# Antibody recognition of a Pseudomonas DUF2141 protein

The target is the DUF2141 domain-containing protein of Pseudomonas sp. TTU2014-080ASC.

Target sequence: MGRQSYAGDVLVTVEGIQATATLYGALVNSTSGDWAQPALQVSRNEGETLHFADVPAGEYAIQVFQDLNGNAELDQSRRGVPLEPVGFSGNPSLFNGKPSADKARFEHGSADTQVSIRLRQPKKRN

Starting Fv, numbered sequentially along each chain: VH: QVQLVQSGAEVKKPGSSVKVSCKASGGFYFGDYISWVRQAPGQGLEWMGGILRFFRTPNYAQKFQGRVTITADESTSTAYMELSSLRSEDTAVYYCARLDYIGTKQKEIWGQGTMVTVSS VL: DIQMTQSPSTLSASVGDRVTITCRASRDISYMLAWYQQKPGKAPKLLIYLAGRLESGVPSRFSGSGSGTEFTLTISSLQPDDFATYYCQQQISTTDFTFGGGTKVEIK

Computed backbone of the complex, before any changes:
Amino acid sequence: MGRQSYAGDVLVTVEGIQATATLYGALVNSTSGDWAQPALQVSRNEGETLHFADVPAGEYAIQVFQDLNGNAELDQSRRGVPLEPVGFSGNPSLFNGKPSADKARFEHGSADTQVSIRLRQPKKRN
Amino acid sequence: QVQLVQSGAEVKKPGSSVKVSCKASGGFYFGDYISWVRQAPGQGLEWMGGILRFFRTPNYAQKFQGRVTITADESTSTAYMELSSLRSEDTAVYYCARLDYIGTKQKEIWGQGTMVTVSS
Amino acid sequence: DIQMTQSPSTLSASVGDRVTITCRASRDISYMLAWYQQKPGKAPKLLIYLAGRLESGVPSRFSGSGSGTEFTLTISSLQPDDFATYYCQQQISTTDFTFGGGTKVEIK
């Protein structure tokens, strides 16, 4: 536990769930702004929360989706528009589409961090 | 027990293409990132690119942009790396690697490597 | 593009020695650094991730430290199995996850 015992958890509460389906989340370093990178952690749950354990202090971003068809992938249109419910840490505006990772940035210190993420429902499915 | 098994060694002529496969014996999981790394004889490791299954959007190292294509086939649990317009400098061992992010612990596994020799 | 400079490039040591390998990034990469071990003819093996976290199954004589631009891999008491080449890799840049040039640890 030494110095690493000062790394707290990141606890996500997901709001706006309208269908029963598995939640998936990816925790990434927010510096690059690009989501298509190896995540520090991924998490999944059949309920309304996600848990990322023992996260070092830093700046991060979280992307969440509900996997409505059970294929463990975020279904998207050819233009990259999500076809499943999605949400992002910081609840940034989705007016201009998917935000870059730096727009979803939040700070995490040595203690546990609580993050509330609201799902945006796709117009075509729910 | 999960293993990454790569396709066999290949000998190619300059200007051609090679496609190396990487099959996950236990299947792919949500959050898996498949990375491709090469190593020329006597040289260090060089990252080429990777693909996050989650988004199906690959990243490529700038050096290989335009020559490399990385894909994944969920139905066969196989990732592919295709390198086109081959040159003698592309002679190397090509590795795939996978991180399993399901759960809370990072676990990385590597394929055995595929020797690709480019000669006239 | 982030340059990773390892030093030394070659290191001679005896069993029991404390070995220290340094990796320097051309810009701040926070703690987003991994250390790999590679033996001839074999794939690389992850030792340390997130600068200081030990991968499962890796002996506790291996440790990592540092953040920002300076990182260190330490082997507290070198064992015969530890003669290998070691690479650092930055994992912060999505356009290039650059490796260091490597450090070969040889028997003295």

All structures and effects on binding described here are computed predictions, not measurements.

## 1. Heavy-chain F30L, Y33Q, F55Y; light-chain F97Y

Combining heavy-chain F30L, Y33Q and F55Y with light-chain F97Y is strongly disfavored by the calculation. In the starting design, heavy-chain Phe30 meets target Tyr24 and Val42, heavy-chain Phe55 meets target Gln63 and Leu74, and the other two rings rest against target Pro38. The mutant cannot be placed reliably, so no single change can be blamed. The starting design remains the current lead.

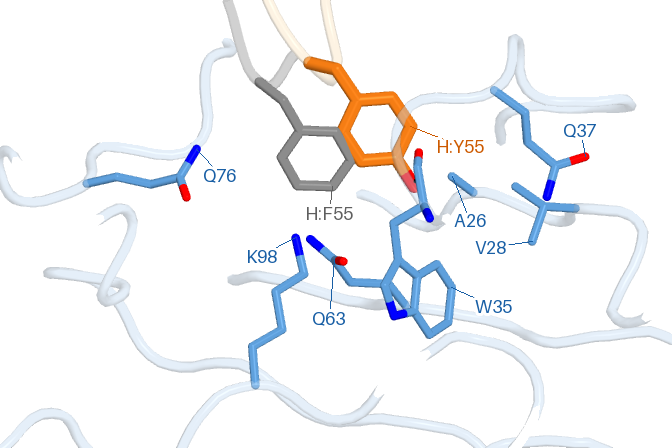
Heavy-chain F55Y with target Ala26, Trp35 and Gln63, the old side chain in gray, the new in orange and the target's residues in blue. The close-ups each come from a single predicted structure, whose polar contacts are dashed; the text counts only contacts that most of the models share.

## 2. Heavy-chain T104P; light-chain I92F

Heavy-chain T104P with light-chain I92F improves predicted binding, and both are carried forward. Light-chain Ile92 only grazes target Asn29 and Thr31, whereas the backbone of its replacement hydrogen-bonds to Asn29. Heavy-chain position 104 has no persistent contact before or after. Proline may stiffen CDR-H3, but the two contributions cannot be separated.

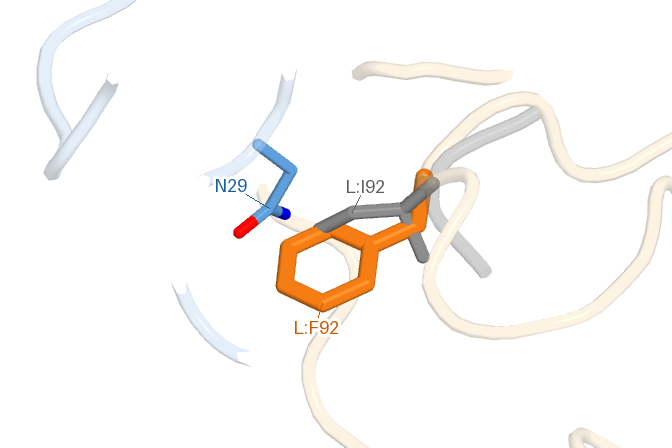
Light-chain I92F beside target Asn29, with the old binder superimposed on the new pose.

## 3. Heavy-chain F30K; light-chain T94S

Heavy-chain F30K with light-chain T94S is predicted to be deleterious, and neither is kept. The lysine retains target Tyr24 and trades Arg44 for Ala72. The serine hydrogen-bonds to target Ser32 and contacts Gln37, where threonine made only glancing contacts. Losing an aromatic face against Tyr24 may outweigh these gains.

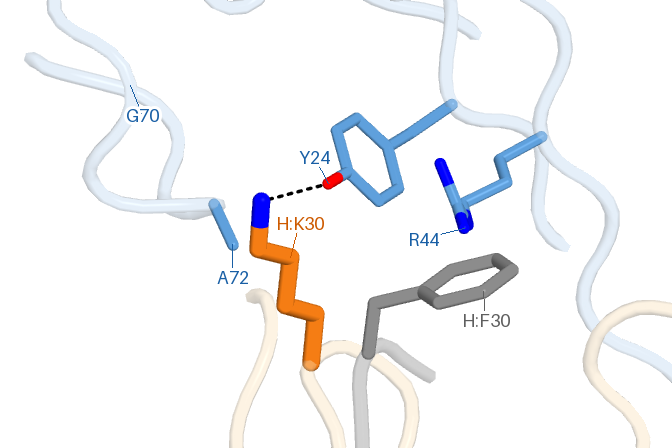
Heavy-chain F30K with target Tyr24, Arg44 and Ala72.

## 4. Heavy-chain F54M

The calculation favors heavy-chain F54M, which enters the current lead. In CDR-H2, phenylalanine lies against target Tyr24 and Phe65. Methionine contacts target Val42 and Phe65 and makes a main-chain hydrogen bond with the backbone of Leu74. Nearby, heavy-chain Arg56 gains packing against target Glu73. A flexible hydrophobic side chain plausibly lets the loop settle while still covering nonpolar surface.

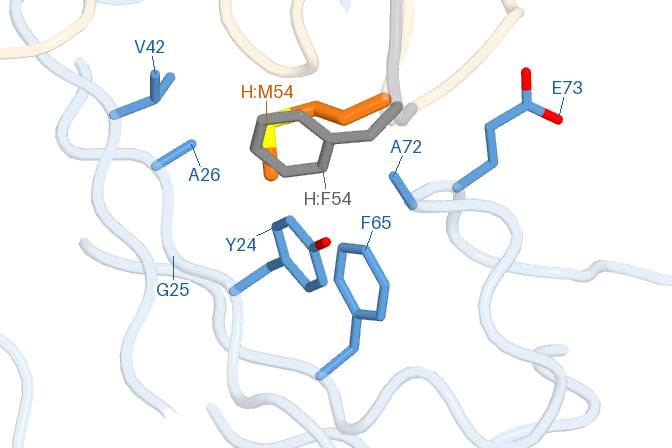
Heavy-chain F54M among target Tyr24, Val42 and Phe65.

## 5. Heavy-chain Y29F, G31P

Heavy-chain Y29F and G31P are together predicted to be beneficial and are retained. In CDR-H1, Pro31 sits against target Tyr24 and Val42, where glycine only brushed Val42, while heavy-chain Phe30 gives up those contacts. Heavy-chain position 29 goes from no lasting contact to a faint one with target Arg44. Proline offers both nonpolar surface and backbone restraint, a likely explanation, although it is not tested alone.

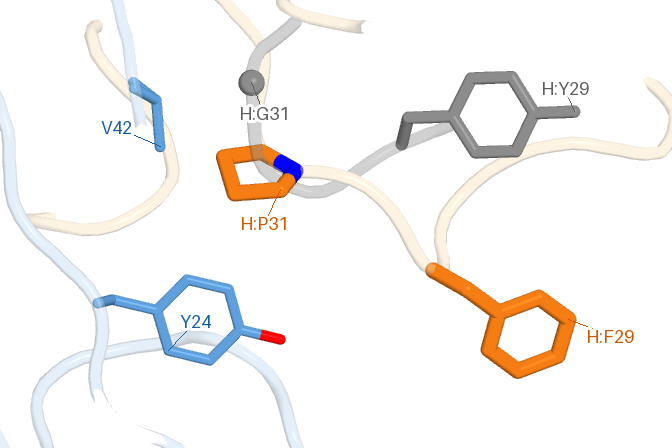
Heavy-chain G31P and Y29F with target Tyr24 and Val42.

## 6. Heavy-chain R56K, N59S, Y101F; light-chain T94Q

Predicted binding is reduced by heavy-chain R56K, N59S and Y101F with light-chain T94Q, so the current lead stands. Lysine preserves the salt bridge to target Glu73 but not the packing. Heavy-chain Phe101, lacking a hydroxyl, loses the hydrogen bond to the target Ala39 backbone and exchanges Ala39, Gln41 and Val42 for Leu40. The serine moves from target Ala36 to Gln37 and Pro38. The glutamine's new hydrogen bonds to target Asn29 and Thr31 apparently do not compensate.

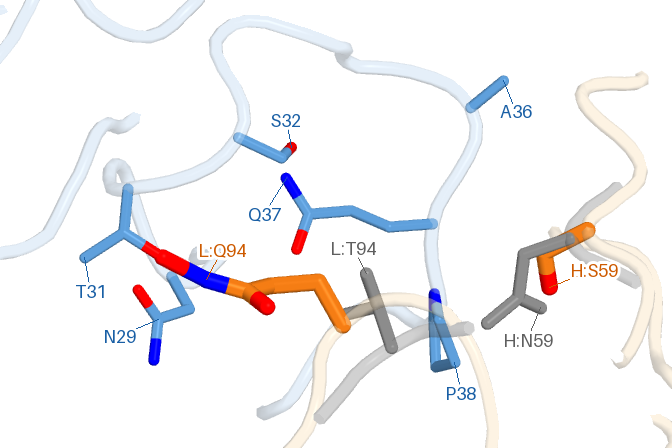
Light-chain T94Q and heavy-chain N59S with target Asn29, Thr31, Gln37 and Pro38, the old binder overlaid on the new pose.

## 7. Heavy-chain L52Y; light-chain M32Y

Heavy-chain L52Y with light-chain M32Y greatly reduces predicted binding, and the pair is dropped. Heavy-chain Leu52 skims target Trp35, Ala36 and Gln37, while its replacement reaches Ala39 and Val42. Light-chain Tyr32 keeps methionine's contact with target Leu40, adds Pro56 and hydrogen-bonds to Tyr60. Although heavy-chain Glu74 loses touch with target Glu73, the contacts mostly grow and do not explain the result.

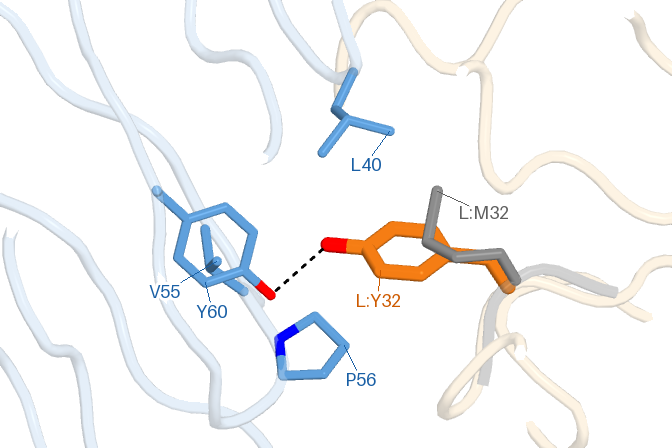
Light-chain M32Y with target Leu40, Pro56 and Tyr60, the old binder overlaid on the new pose.

## 8. Heavy-chain Y33R, Y101L

The mutant carrying heavy-chain Y33R and Y101L is disfavored by the calculation and set aside. Heavy-chain position 33 leaves target Pro38 for a hydrogen bond to the Ala39 backbone. Heavy-chain position 101 loses its own bond to that backbone and its packing on Gln41 and Val42, as leucine scarcely reaches the surface. This stretch of target seems better covered by broad aromatic rings.

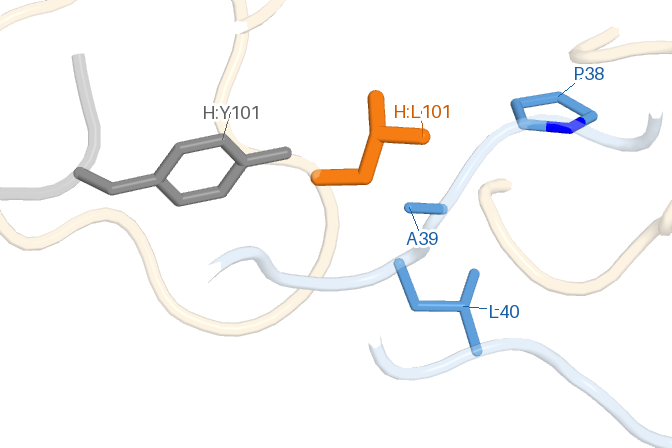
Heavy-chain Y101L with target Pro38, Ala39 and Leu40, the old binder overlaid on the new pose.

## 9. Heavy-chain Y33E, T57Y, Y101R; light-chain F92L

Heavy-chain Y33E, T57Y and Y101R with light-chain F92L are predicted to be severely deleterious and are not adopted. In the current lead, these heavy-chain positions cover target Ala36, Pro38, Ala39, Gln41 and Val42, while light-chain Phe92 is peripheral. No dependable complex emerges for the mutant. Placing charges on largely nonpolar surface is one possible cause.

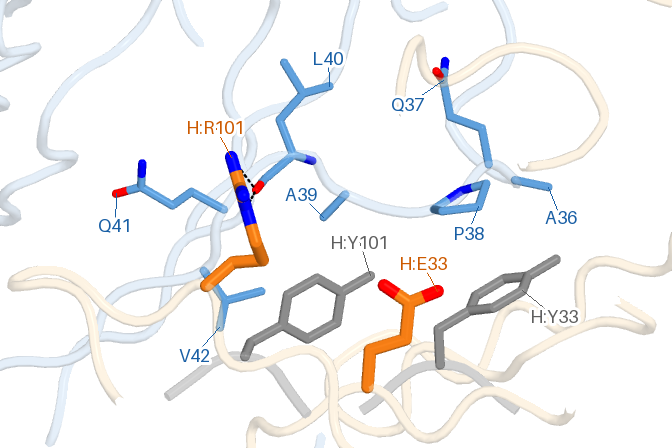
Heavy-chain Y101R and Y33E along target Ala36 to Val42.

## 10. Heavy-chain F55S, N59Y; light-chain Y31L, F92R

The calculation strongly disfavors heavy-chain F55S and N59Y with light-chain Y31L and F92R, leaving the current lead in place. Heavy-chain Phe55 nestles among target Ala26, Gln63, Phe65 and Leu74, a site serine is probably too small to fill. Contacts of heavy-chain Asn59 with target Ala36 and light-chain Tyr31 with target Pro56 are also at stake, but the mutant's placement is too uncertain to interpret.

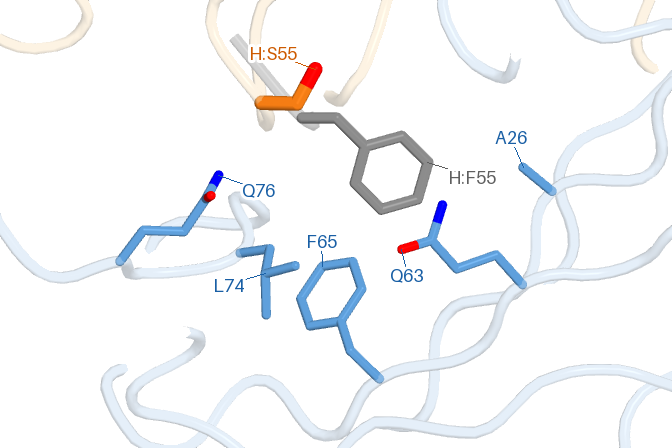
Heavy-chain F55S with target Ala26, Gln63, Phe65 and Leu74, the mutant overlaid on the earlier pose.

## 11. Heavy-chain L52Y, T57D

Heavy-chain L52Y with T57D reduces predicted binding, and the mutant is discarded. Aspartate keeps threonine's contact with target Ala36 and adds a salt bridge to Lys98. Tyrosine again reaches target Ala39, and heavy-chain Arg56 loses its packing against target Glu73. Since mutant 7 shares L52Y, suspicion falls on the bulkier ring.

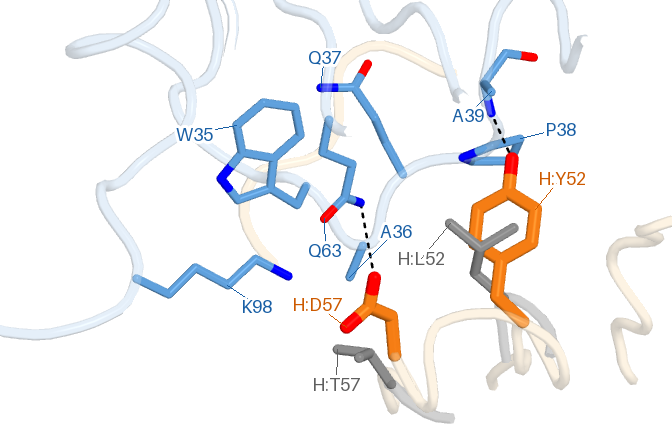
Heavy-chain L52Y and T57D with target Ala36, Ala39 and Lys98.

## 12. Heavy-chain Y33F, T57D; light-chain Y31F, M32Y

Predicted binding is improved by heavy-chain Y33F and T57D with light-chain Y31F and M32Y, and this mutant becomes the current lead. The antibody settles differently. Heavy-chain Phe33 extends from target Pro38 to Ala36, Gln37 and Leu40, perhaps because no hydroxyl needs accommodating. Heavy-chain Asp57 leaves target Ala36 for Trp35, hydrogen-bonds to Gln63 and pairs with Lys98.

Light-chain Phe31 stays on target Pro56, and light-chain Tyr32 exchanges target Leu40 for Asn29 and Ala39. No change earns sole credit, but T57D and M32Y, both previously paired with L52Y, are acceptable in this setting.

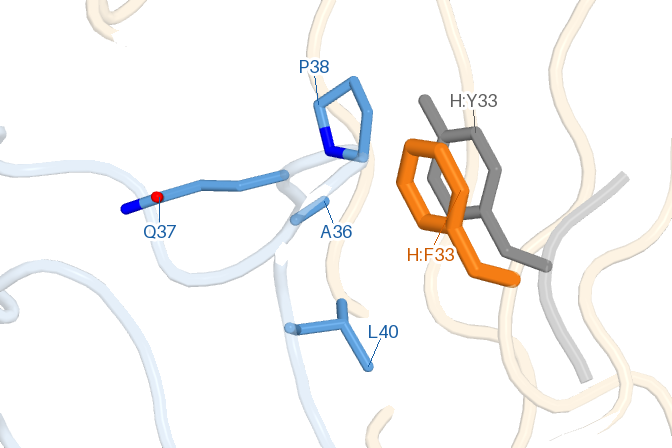
Heavy-chain Y33F with target Ala36, Gln37, Pro38 and Leu40.

## 13. Heavy-chain F55Y, R56K

Heavy-chain F55Y and R56K are jointly predicted to be deleterious and are not retained. Phenylalanine lies across target strand residues Tyr24 to Ala26 and Gln63 to Phe65. In the reoriented complex, tyrosine instead hydrogen-bonds to target Gln63 and meets Leu74 and Lys98. Lysine loses all of arginine's contacts, including the target Glu73 salt bridge and a hydrogen bond to the Leu74 backbone. Either an awkward hydroxyl or the missing guanidinium group could be responsible.

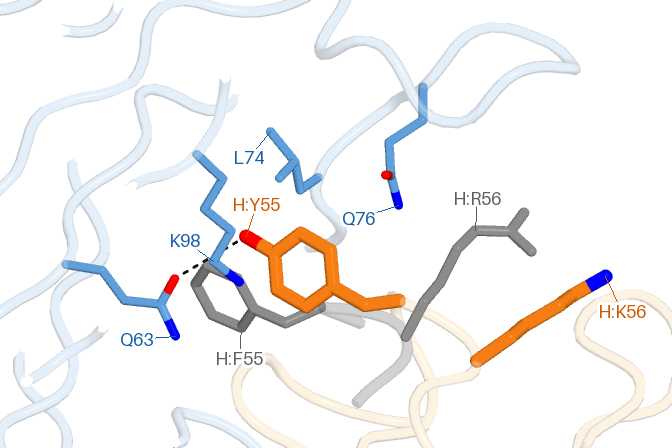
Heavy-chain F55Y and R56K with target Gln63, Leu74, Gln76 and Lys98, the old binder overlaid on the new pose.

## 14. Heavy-chain F33T, R56T; light-chain F31V, L50F

Heavy-chain F33T and R56T with light-chain F31V and L50F sharply reduce predicted binding, and none is kept. As the antibody repositions, heavy-chain Thr33 retains target Pro38 and bonds to the Ala39 backbone, but uncovers Ala36, Gln37 and Leu40. Heavy-chain Thr56 forfeits the salt bridge to target Glu73. Both light-chain replacements still meet target Pro56, suggesting that the heavy-chain losses matter more.

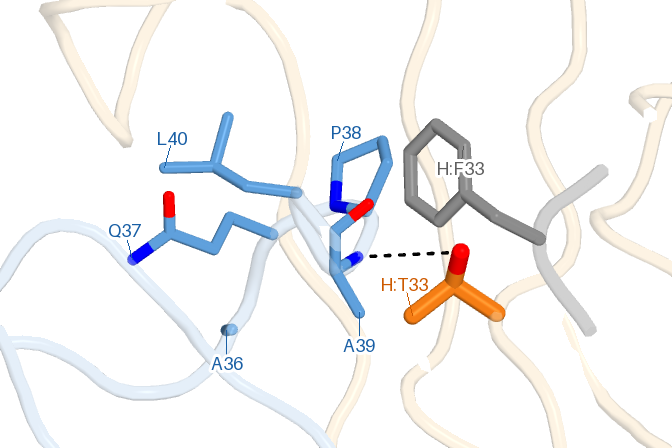
Heavy-chain F33T beside target Ala36 to Leu40.

## 15. Heavy-chain L52Y

Alone, heavy-chain L52Y is strongly disfavored by the calculation, so leucine stays. Leucine fits against target Ala36 and Leu40, whereas tyrosine turns to Ala26. Heavy-chain Phe55 then loses target Gly25 and Ala26, and heavy-chain Phe33 loses target Leu40. The ring appears too large for this position, consistent with mutants 7 and 11.

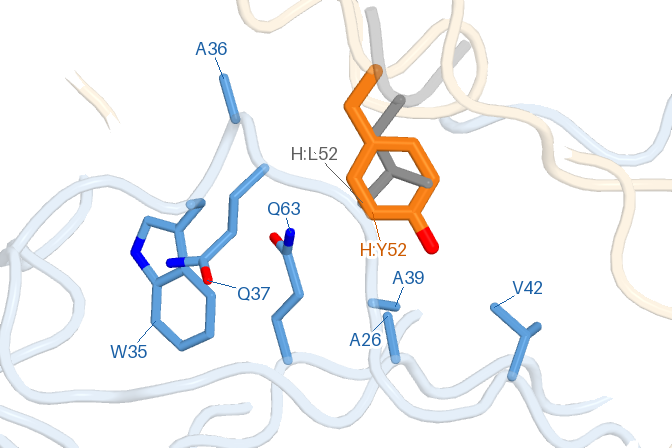
Heavy-chain L52Y with target Ala26, Trp35 and Ala36.

## 16. Heavy-chain F33Y, R53Q

Heavy-chain F33Y with R53Q is predicted to be roughly neutral, and the current lead is kept. Tyrosine holds target Gln37 and Pro38 but releases Ala36 and Leu40, and glutamine gives up a salt bridge to target Glu73. The complex readjusts, possibly in compensation: heavy-chain Phe55 regains target Leu74, and heavy-chain Tyr101 again bonds to the target Ala39 backbone.

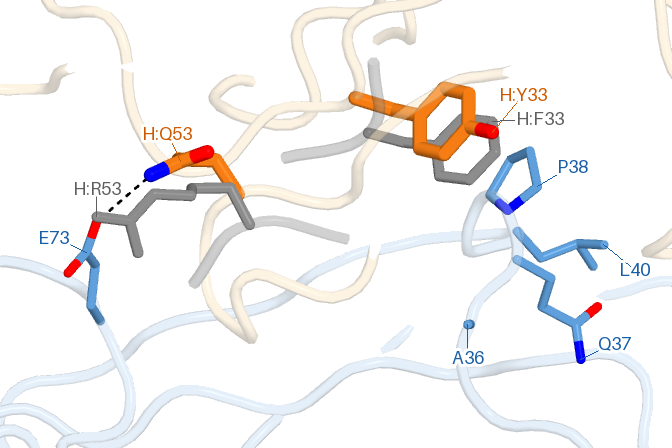
Heavy-chain F33Y and R53Q with target Gln37, Pro38 and Glu73.

## 17. Light-chain F31R, F97V

Light-chain F31R with F97V reduces predicted binding and is not adopted. Arginine hardly reaches target Pro56, which phenylalanine covered, and valine keeps target Pro38 but loses Gln37. New hydrogen bonds from light-chain Tyr32 and Thr94 to target Tyr60 and Asp34, respectively, seem not to replace the fit of aromatic rings against proline.

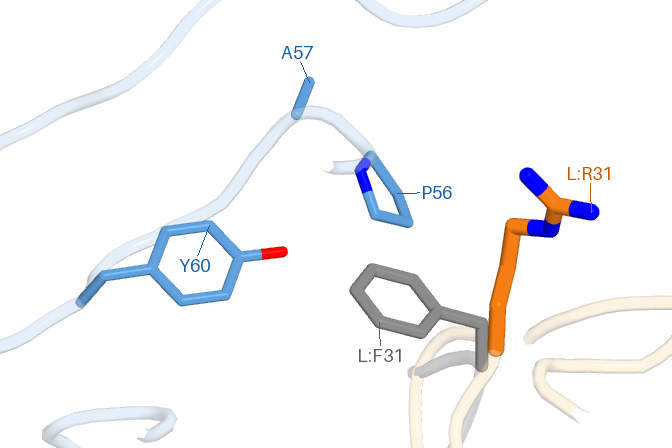
Light-chain F31R with target Pro56, Ala57 and Tyr60.

## What the target wants from a binder

Mutant 12 is the best design overall, with predicted binding greatly improved over the start and a confidently modelled interface. It carries heavy-chain Y29F, G31P, Y33F, F54M, T57D and T104P, and light-chain Y31F, M32Y and I92F.

Final sequence: VH: QVQLVQSGAEVKKPGSSVKVSCKASGGFFFPDFISWVRQAPGQGLEWMGGILRMFRDPNYAQKFQGRVTITADESTSTAYMELSSLRSEDTAVYYCARLDYIGPKQKEIWGQGTMVTVSS VL: DIQMTQSPSTLSASVGDRVTITCRASRDISFYLAWYQQKPGKAPKLLIYLAGRLESGVPSRFSGSGSGTEFTLTISSLQPDDFATYYCQQQFSTTDFTFGGGTKVEIK

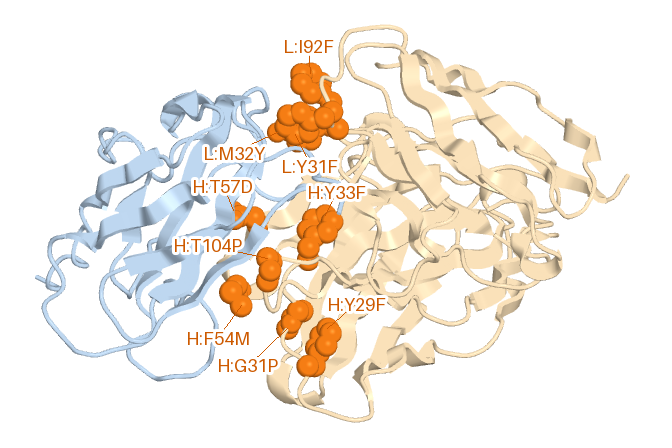
The final complex, with the target pale blue, the binder pale orange and side chains that differ from the start as orange spheres.

The predictions favor a hydrophobic CDR-H2 tip bordered by complementary charges. Heavy-chain Met54 and Phe55 cover the target strands around Tyr24 and Phe65, while heavy-chain Arg56 and Asp57 pair with target Glu73 and Lys98. Only the methionine's benefit is isolated, and the salt bridge from heavy-chain Arg53 appears dispensable.

Elsewhere the predictions favor aromatic rings: phenylalanine or tyrosine at heavy-chain position 33 and light-chain Phe97 against target Pro38, heavy-chain Tyr101 along target Leu40 to Val42, and a ring at light-chain position 31 against target Pro56.

The clearest thing to avoid is tyrosine in place of the compact heavy-chain Leu52. Combinations that replace the interface rings with small or charged residues, add a hydroxyl to heavy-chain Phe55 or remove heavy-chain Arg56 are also disfavored, even when new hydrogen bonds form.